A phenylalanine sits on a helix of our target, a bacterial four helix bundle protein, with an isoleucine beside it and an arginine one turn away. What should a binder offer a surface where oily and charged side chains lie so close together?

The target sequence: MNQQELEDRLIYFAADIVNFIEMLPATTAGKHFAGQLVRSGTSPALNYGEARGAESRKDFIHKNKVVLKELRESLIALKIIKIVKLIYGDQFLLNKLLKESDELVSIFVATLKSLGGK

The starting design, a minibinder of 80 residues: SASPAQAAANLRAFQDAFYELQLLVRQGRRENPNPDALRRAAAEDDDEDAVSEDEWTDDDPGAAARLRRRGRKILRKFRQ

Backbone model:
């Protein structure tokens, strides 16, 4: 049940990313980040959903590490987009995604650190 | 050595402990947010803090309890 709430949150994040990339300009940088974000912004929901059906702890941990990696890539891409001001006009969706990706990264960092030895 | 049924039950218990910990992190962030500390830790914890997947065997029935204990230690750092 609680896992489903986080999975849904990742699905909505992916949807927001898909809508967001339509706001990027048709420039070299805009096309680059659209291509990166469509992959890195949608992959977390897919891998988190697949982790629920994992057949081993190793597989489960690996899939959750992929979720974190893709969330970090998305967050960094969104930060660069904000710094170089690739979005003209309404900044609401960009700022929403920056906040959401930061929160999601924090959740996965903390829980994955609990798996570390030492 | 665990039977297949025991190993499956241990895996489910481990997954449940992981999901419970994620919920606690979410609740703790909402009640006592420390976004800069968590964001800095994420940036500093690239591959150096990568978890060894081989440490968590399916034969260990105590893994869920250990995960919860380690998680509580980490959460105390983010609450202070």

Every structure and verdict here comes from computation, and no affinity is measured. At the start, the binder's first helix lies across that phenylalanine, target Phe60, while its other two helices and a long loop also meet the target. Each new design is made from the running best, initially this one, and compared with it.

What happens with Q15W + D58W + I74Q? The design underperforms in silico by a wide margin. Originally, binder Gln15 rests against target Phe60, binder Asp58 hydrogen-bonds to the backbone of target Arg57, and binder Ile74 meets target Lys113 and Ser114. The variant cannot be placed reliably on the target. Two bulky tryptophans may crowd the interface, but this design cannot separate the three mutations.

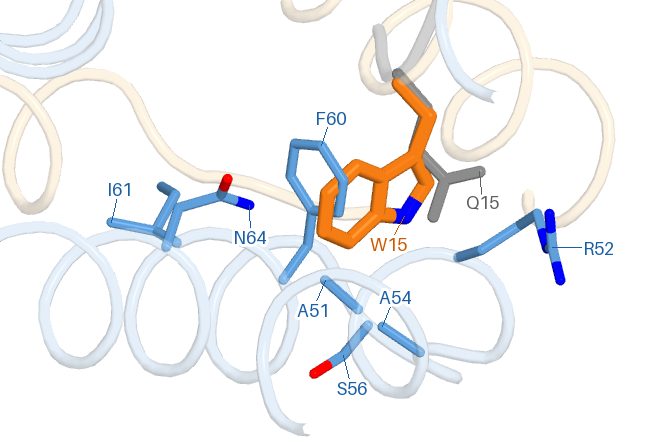
Q15W is laid onto the earlier pose near target Arg52, Phe60 and Ile61, with the old side chain gray, the new one orange and target residues blue. In every panel, a dashed line is a polar contact in that particular model; the text follows the consensus of the predictions, so the two can differ.

How about L21K + L38P + A50L? These mutations are predicted to diminish binding greatly, leaving no dependable bound structure. Binder Leu21 and Leu38 originally contact target Thr111 and Ser106 respectively, while binder Ala50 only grazes target Lys65. Proline may disrupt the second helix, and lysine may put a charge where nonpolar packing is preferred, though neither is tested alone.

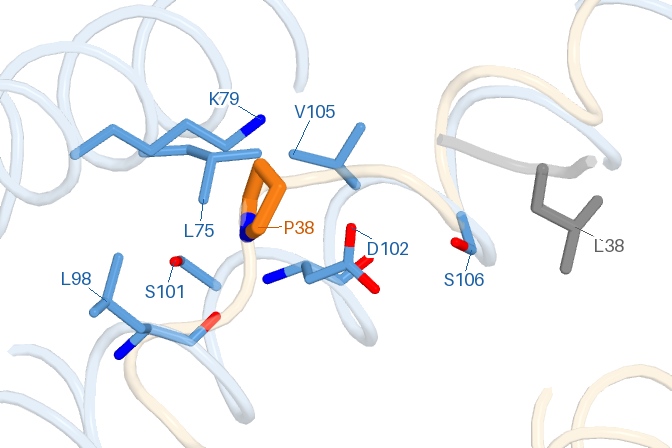
L38P is overlaid on the earlier pose beside target Asp102, Val105 and Ser106.

What does I74S do on its own? It is expected to reduce affinity sharply. Ile74, on the binder's third helix, lies against target Lys113 and Ser114, and with serine the binder's placement becomes uncertain. The position probably needs a sizeable nonpolar side chain, which would also fit the earlier design carrying glutamine there.

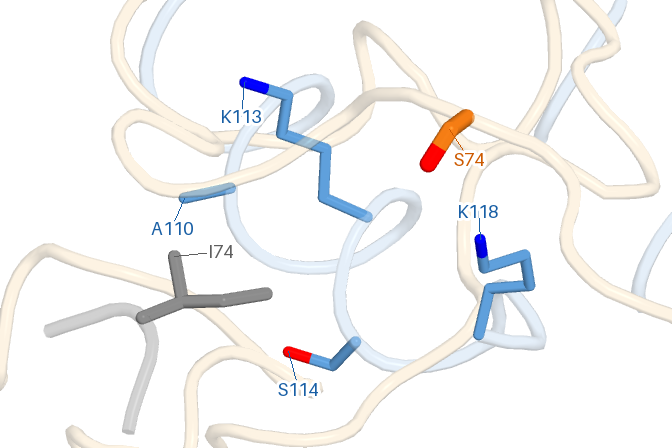
I74S appears on the earlier pose with target Ala110, Lys113 and Ser114.

And removing a single methyl group, with A41G? This design is predicted to bind far more weakly. Binder Ala41 hardly reaches target Lys113, and the variant has no reliable placement, so contacts explain little. Glycine's flexibility may destabilize the binder's second helix.

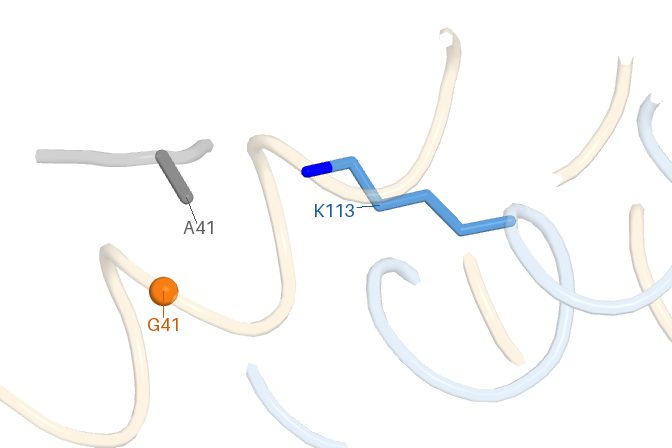
A41G is superimposed on the earlier pose next to target Lys113.

What would you expect from W56Q, in the binder's long loop? It underperforms heavily in silico. Binder Trp56 nestles against target Ile61 and Leu115 and hydrogen-bonds to the latter's backbone. No trustworthy complex emerges with glutamine, which can donate a hydrogen bond but presumably cannot replace the broad ring covering those oily residues.

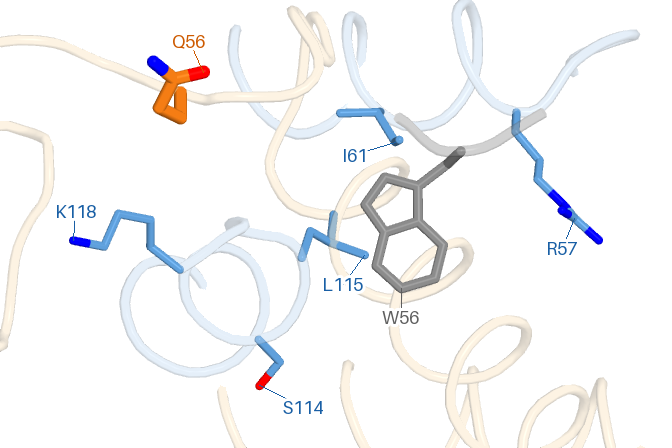
W56Q is drawn on the earlier pose among target Arg57, Ile61 and Leu115.

How does V25M fare? A large loss of affinity is expected. Val25, on the binder's first helix, sits against target Ile107 and Ala110, whereas the methionine variant finds no convincing position on the target. A long, flexible side chain may fit poorly here, but the contacts do not establish why.

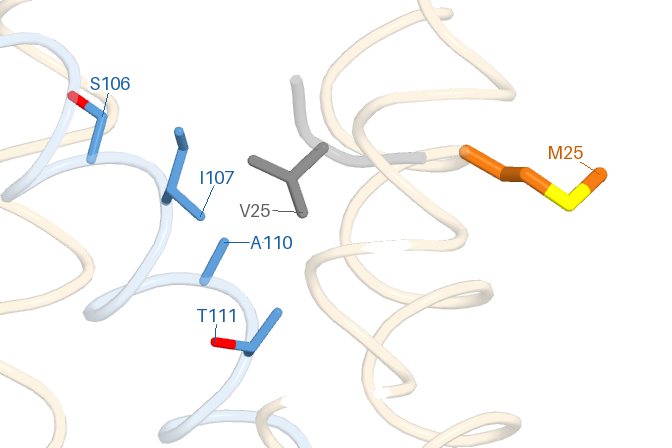
V25M is set onto the earlier pose facing target Ile107, Ala110 and Thr111.

What about Y19Q, on the same helix? The mutation is predicted to diminish binding severely. Binder Tyr19 spans target Gln3, Tyr48 and Phe60, and with glutamine the bound arrangement is uncertain. The likely cost is the loss of an aromatic ring from a cluster with two target rings.

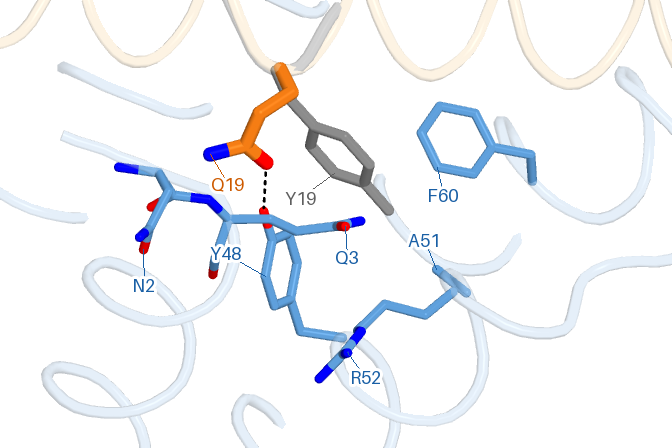
Y19Q is shown with target Gln3, Tyr48 and Phe60.

What follows from adding a charge with L23R? The design strongly outperforms the start in silico and becomes the running best. Binder Leu23 leans on target Asn2, which the arginine only brushes. Elsewhere, binder Glu20 gains a hydrogen bond to that asparagine and binder Arg26 reaches target Leu6, although binder Arg39 loses its salt bridge to target Asp102. The arginine's own contacts do not explain the gain; perhaps a polar residue at this edge lets the helix settle differently.

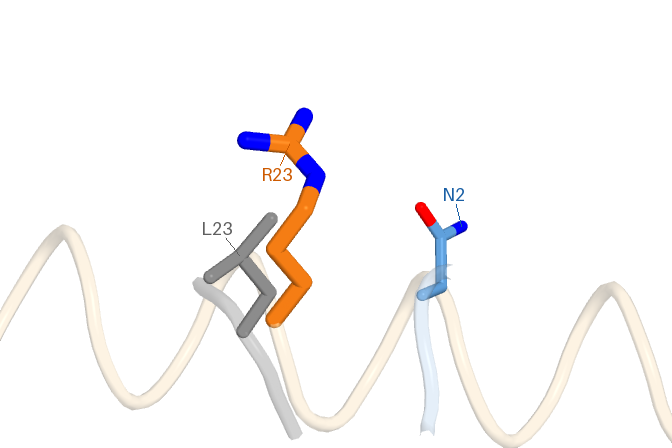
L23R is seen beside target Asn2.

With Arg23 carried forward, what does L11S do? It is expected to reduce affinity. Binder Leu11 lies along target Glu55, Ser56 and Arg57, while serine keeps only a glancing contact with the arginine. Even charged residues offer carbon atoms to pack against, and serine is probably too short to use them.

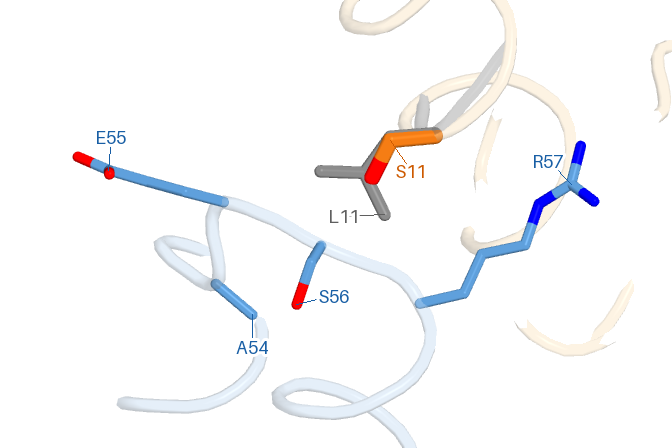
L11S is pictured with target Glu55, Ser56 and Arg57.

And taking a charge away with R29L? This is predicted to boost binding greatly, and it joins L23R in the running best. Just before the mutation, binder Arg29 forms a salt bridge with target Glu103; leucine settles against target Ile107 instead. Binder Gln22 also gains a hydrogen bond to target Thr111, and binder Pro35 meets target Asp102 and Glu103, while some packing on target Leu115 is lost. Covering an oily side chain may be worth more here than a salt bridge that competes with water.

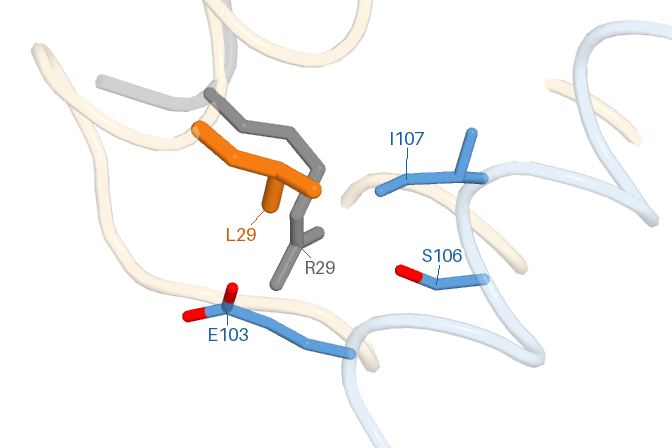
R29L is displayed with target Glu103, Ser106 and Ile107.

Where does Y19T + D47Q + D58H land? It underperforms the running best in silico. Binder Thr19 keeps none of the tyrosine's steady contacts, and binder Gln47 loses a faint one with target Lys118. Binder His58 still hydrogen-bonds to target Arg57, through its own backbone, but leaves target Ser56. Losing the ring is a plausible cause, given Y19Q, though the other mutations may contribute.

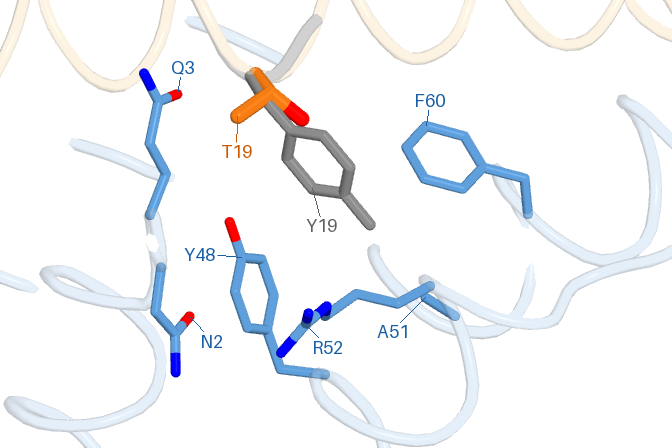
Y19T appears near target Gln3, Tyr48 and Phe60.

What comes of Q15M? Predicted binding stays about the same, so the running best stands. Methionine preserves binder Gln15's contact with target Phe60 and adds one with target Arg52. An extra contact need not bring an advantage, perhaps because fixing a flexible side chain in place has its own cost.

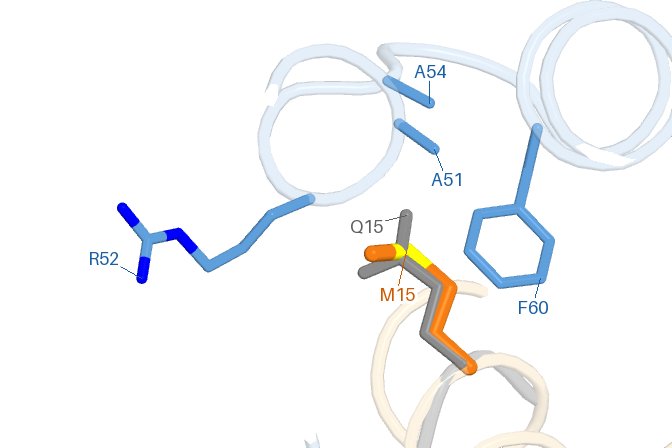
Q15M is drawn alongside target Arg52 and Phe60.

How about shortening a side chain with L21V? Expected affinity is essentially unchanged, and the mutation is not kept. Valine touches target Thr111 as leucine does, although binder Gln22 loses its hydrogen bond to that threonine. A smaller nonpolar residue seems sufficient here.

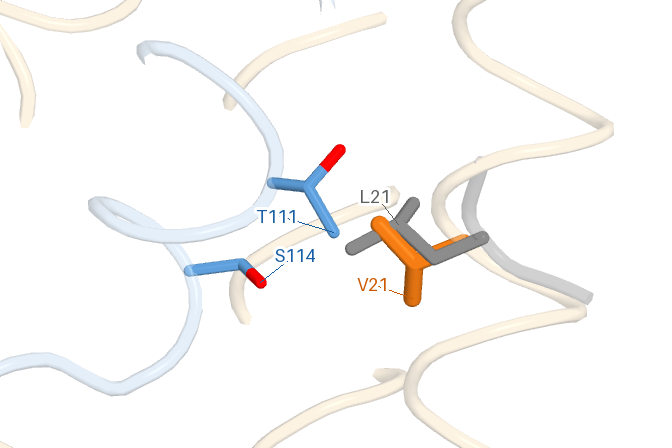
L21V is shown next to target Thr111 and Ser114.

What does an aromatic ring do, in V25F? The design comes out about level in silico, leaving the running best in place. Binder Val25 contacts target Ile107, whereas phenylalanine covers target Ala110 and Thr111. Binder Gln22 picks up the isoleucine, but its hydrogen bond to the threonine goes, as does the packing of binder Leu21 there. Gains and losses may cancel. Bulk alone therefore seems a poor explanation for V25M, though that mutation sits in a different background.

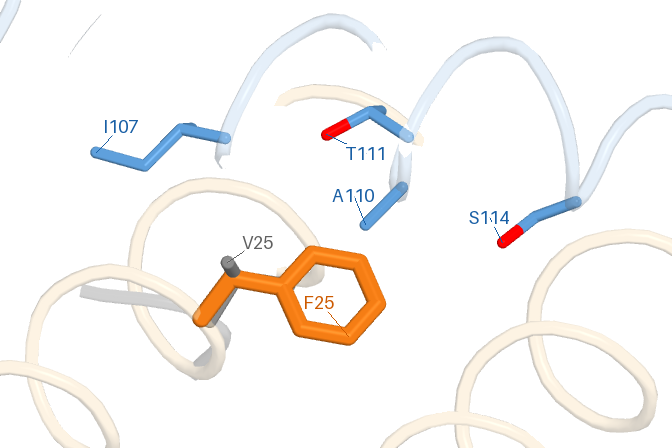
V25F is viewed against target Ile107, Ala110 and Thr111.

What about the combination A7R + V25F + D45L? It is predicted to bind more tightly, and all three mutations enter the running best. Binder position 7 has no lasting target contact before or after, and binder Phe25 behaves as it does alone. Binder Leu45 now lies against target Lys113, where aspartate has no steady partner. That lysine also gains a salt bridge with binder Asp47 and a hydrogen bond from binder Arg70 to its backbone. Since V25F alone is neutral, D45L is a plausible contributor, but no design isolates it.

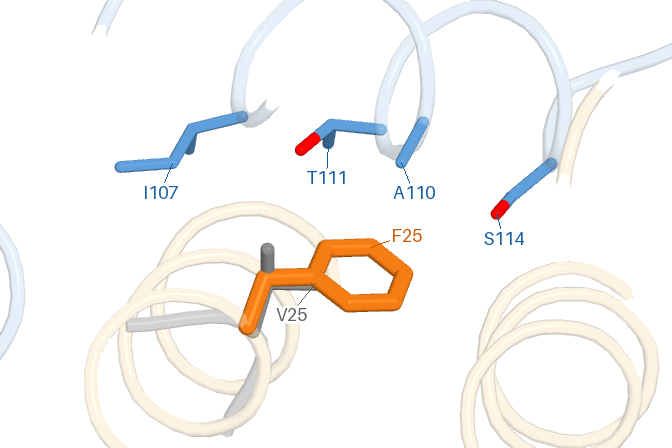
V25F, from the combined design, is shown with target Ile107, Ala110, Thr111 and Ser114.

What happens when an acid becomes an amide, in E20Q? Binding is predicted to hold about steady, and the glutamate stays. Binder Glu20 hydrogen-bonds to target Asn2, which glutamine only skims, suggesting that this bond near the target's chain end contributes little.

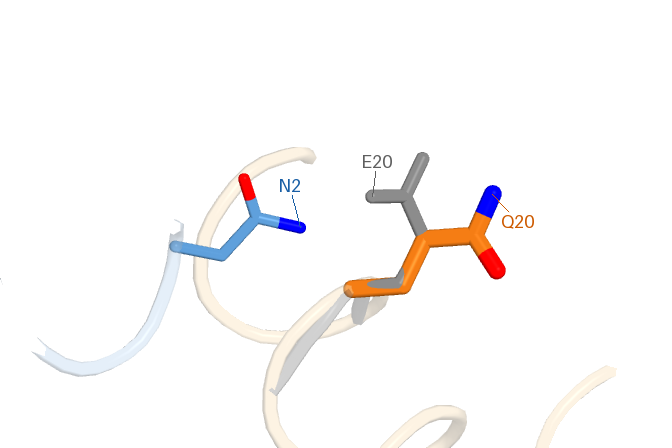
E20Q is pictured beside target Asn2.

The best design overall carries A7R + L23R + V25F + R29L + D45L. It far outperforms the start in silico, with a confidently modelled interface.

Its sequence: SASPAQRAANLRAFQDAFYELQRLFRQGLRENPNPDALRRAAAELDDEDAVSEDEWTDDDPGAAARLRRRGRKILRKFRQ

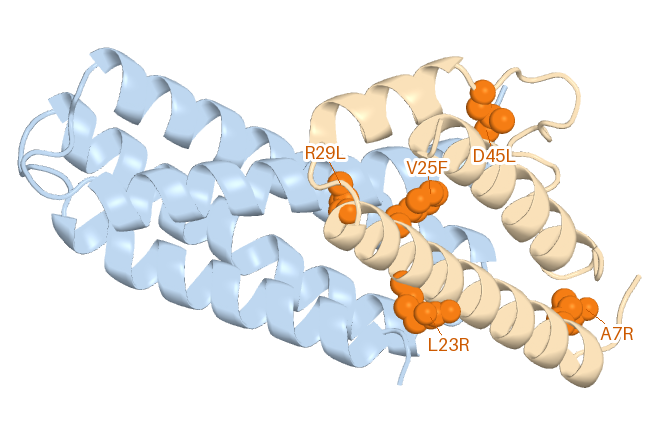
The whole final complex shows the target in pale blue and the binder in pale orange, with side chains that differ from the start as orange spheres.

So what does this target want? The predictions favor aromatic rings around target Phe60, supplied by binder Phe14, Phe18 and Tyr19, although only the tyrosine is varied here. They favor binder Trp56 over target Ile61 and Leu115, and nonpolar side chains at binder positions 11, 29 and 74, facing target Arg57, Ile107 and Lys113 respectively. Arginine is preferred to leucine at binder position 23. With less certainty, the predictions favor meeting target Lys113 with both packing and an opposite charge, through binder Leu45 and Asp47.

Binder positions 15, 20 and 21 accept modest changes, and position 25 takes valine or phenylalanine, though methionine fares badly in the starting background. The predictions argue against replacing the large nonpolar side chains at binder positions 11, 19, 56 and 74 with smaller polar ones, and against putting glycine, or probably proline, within the second helix.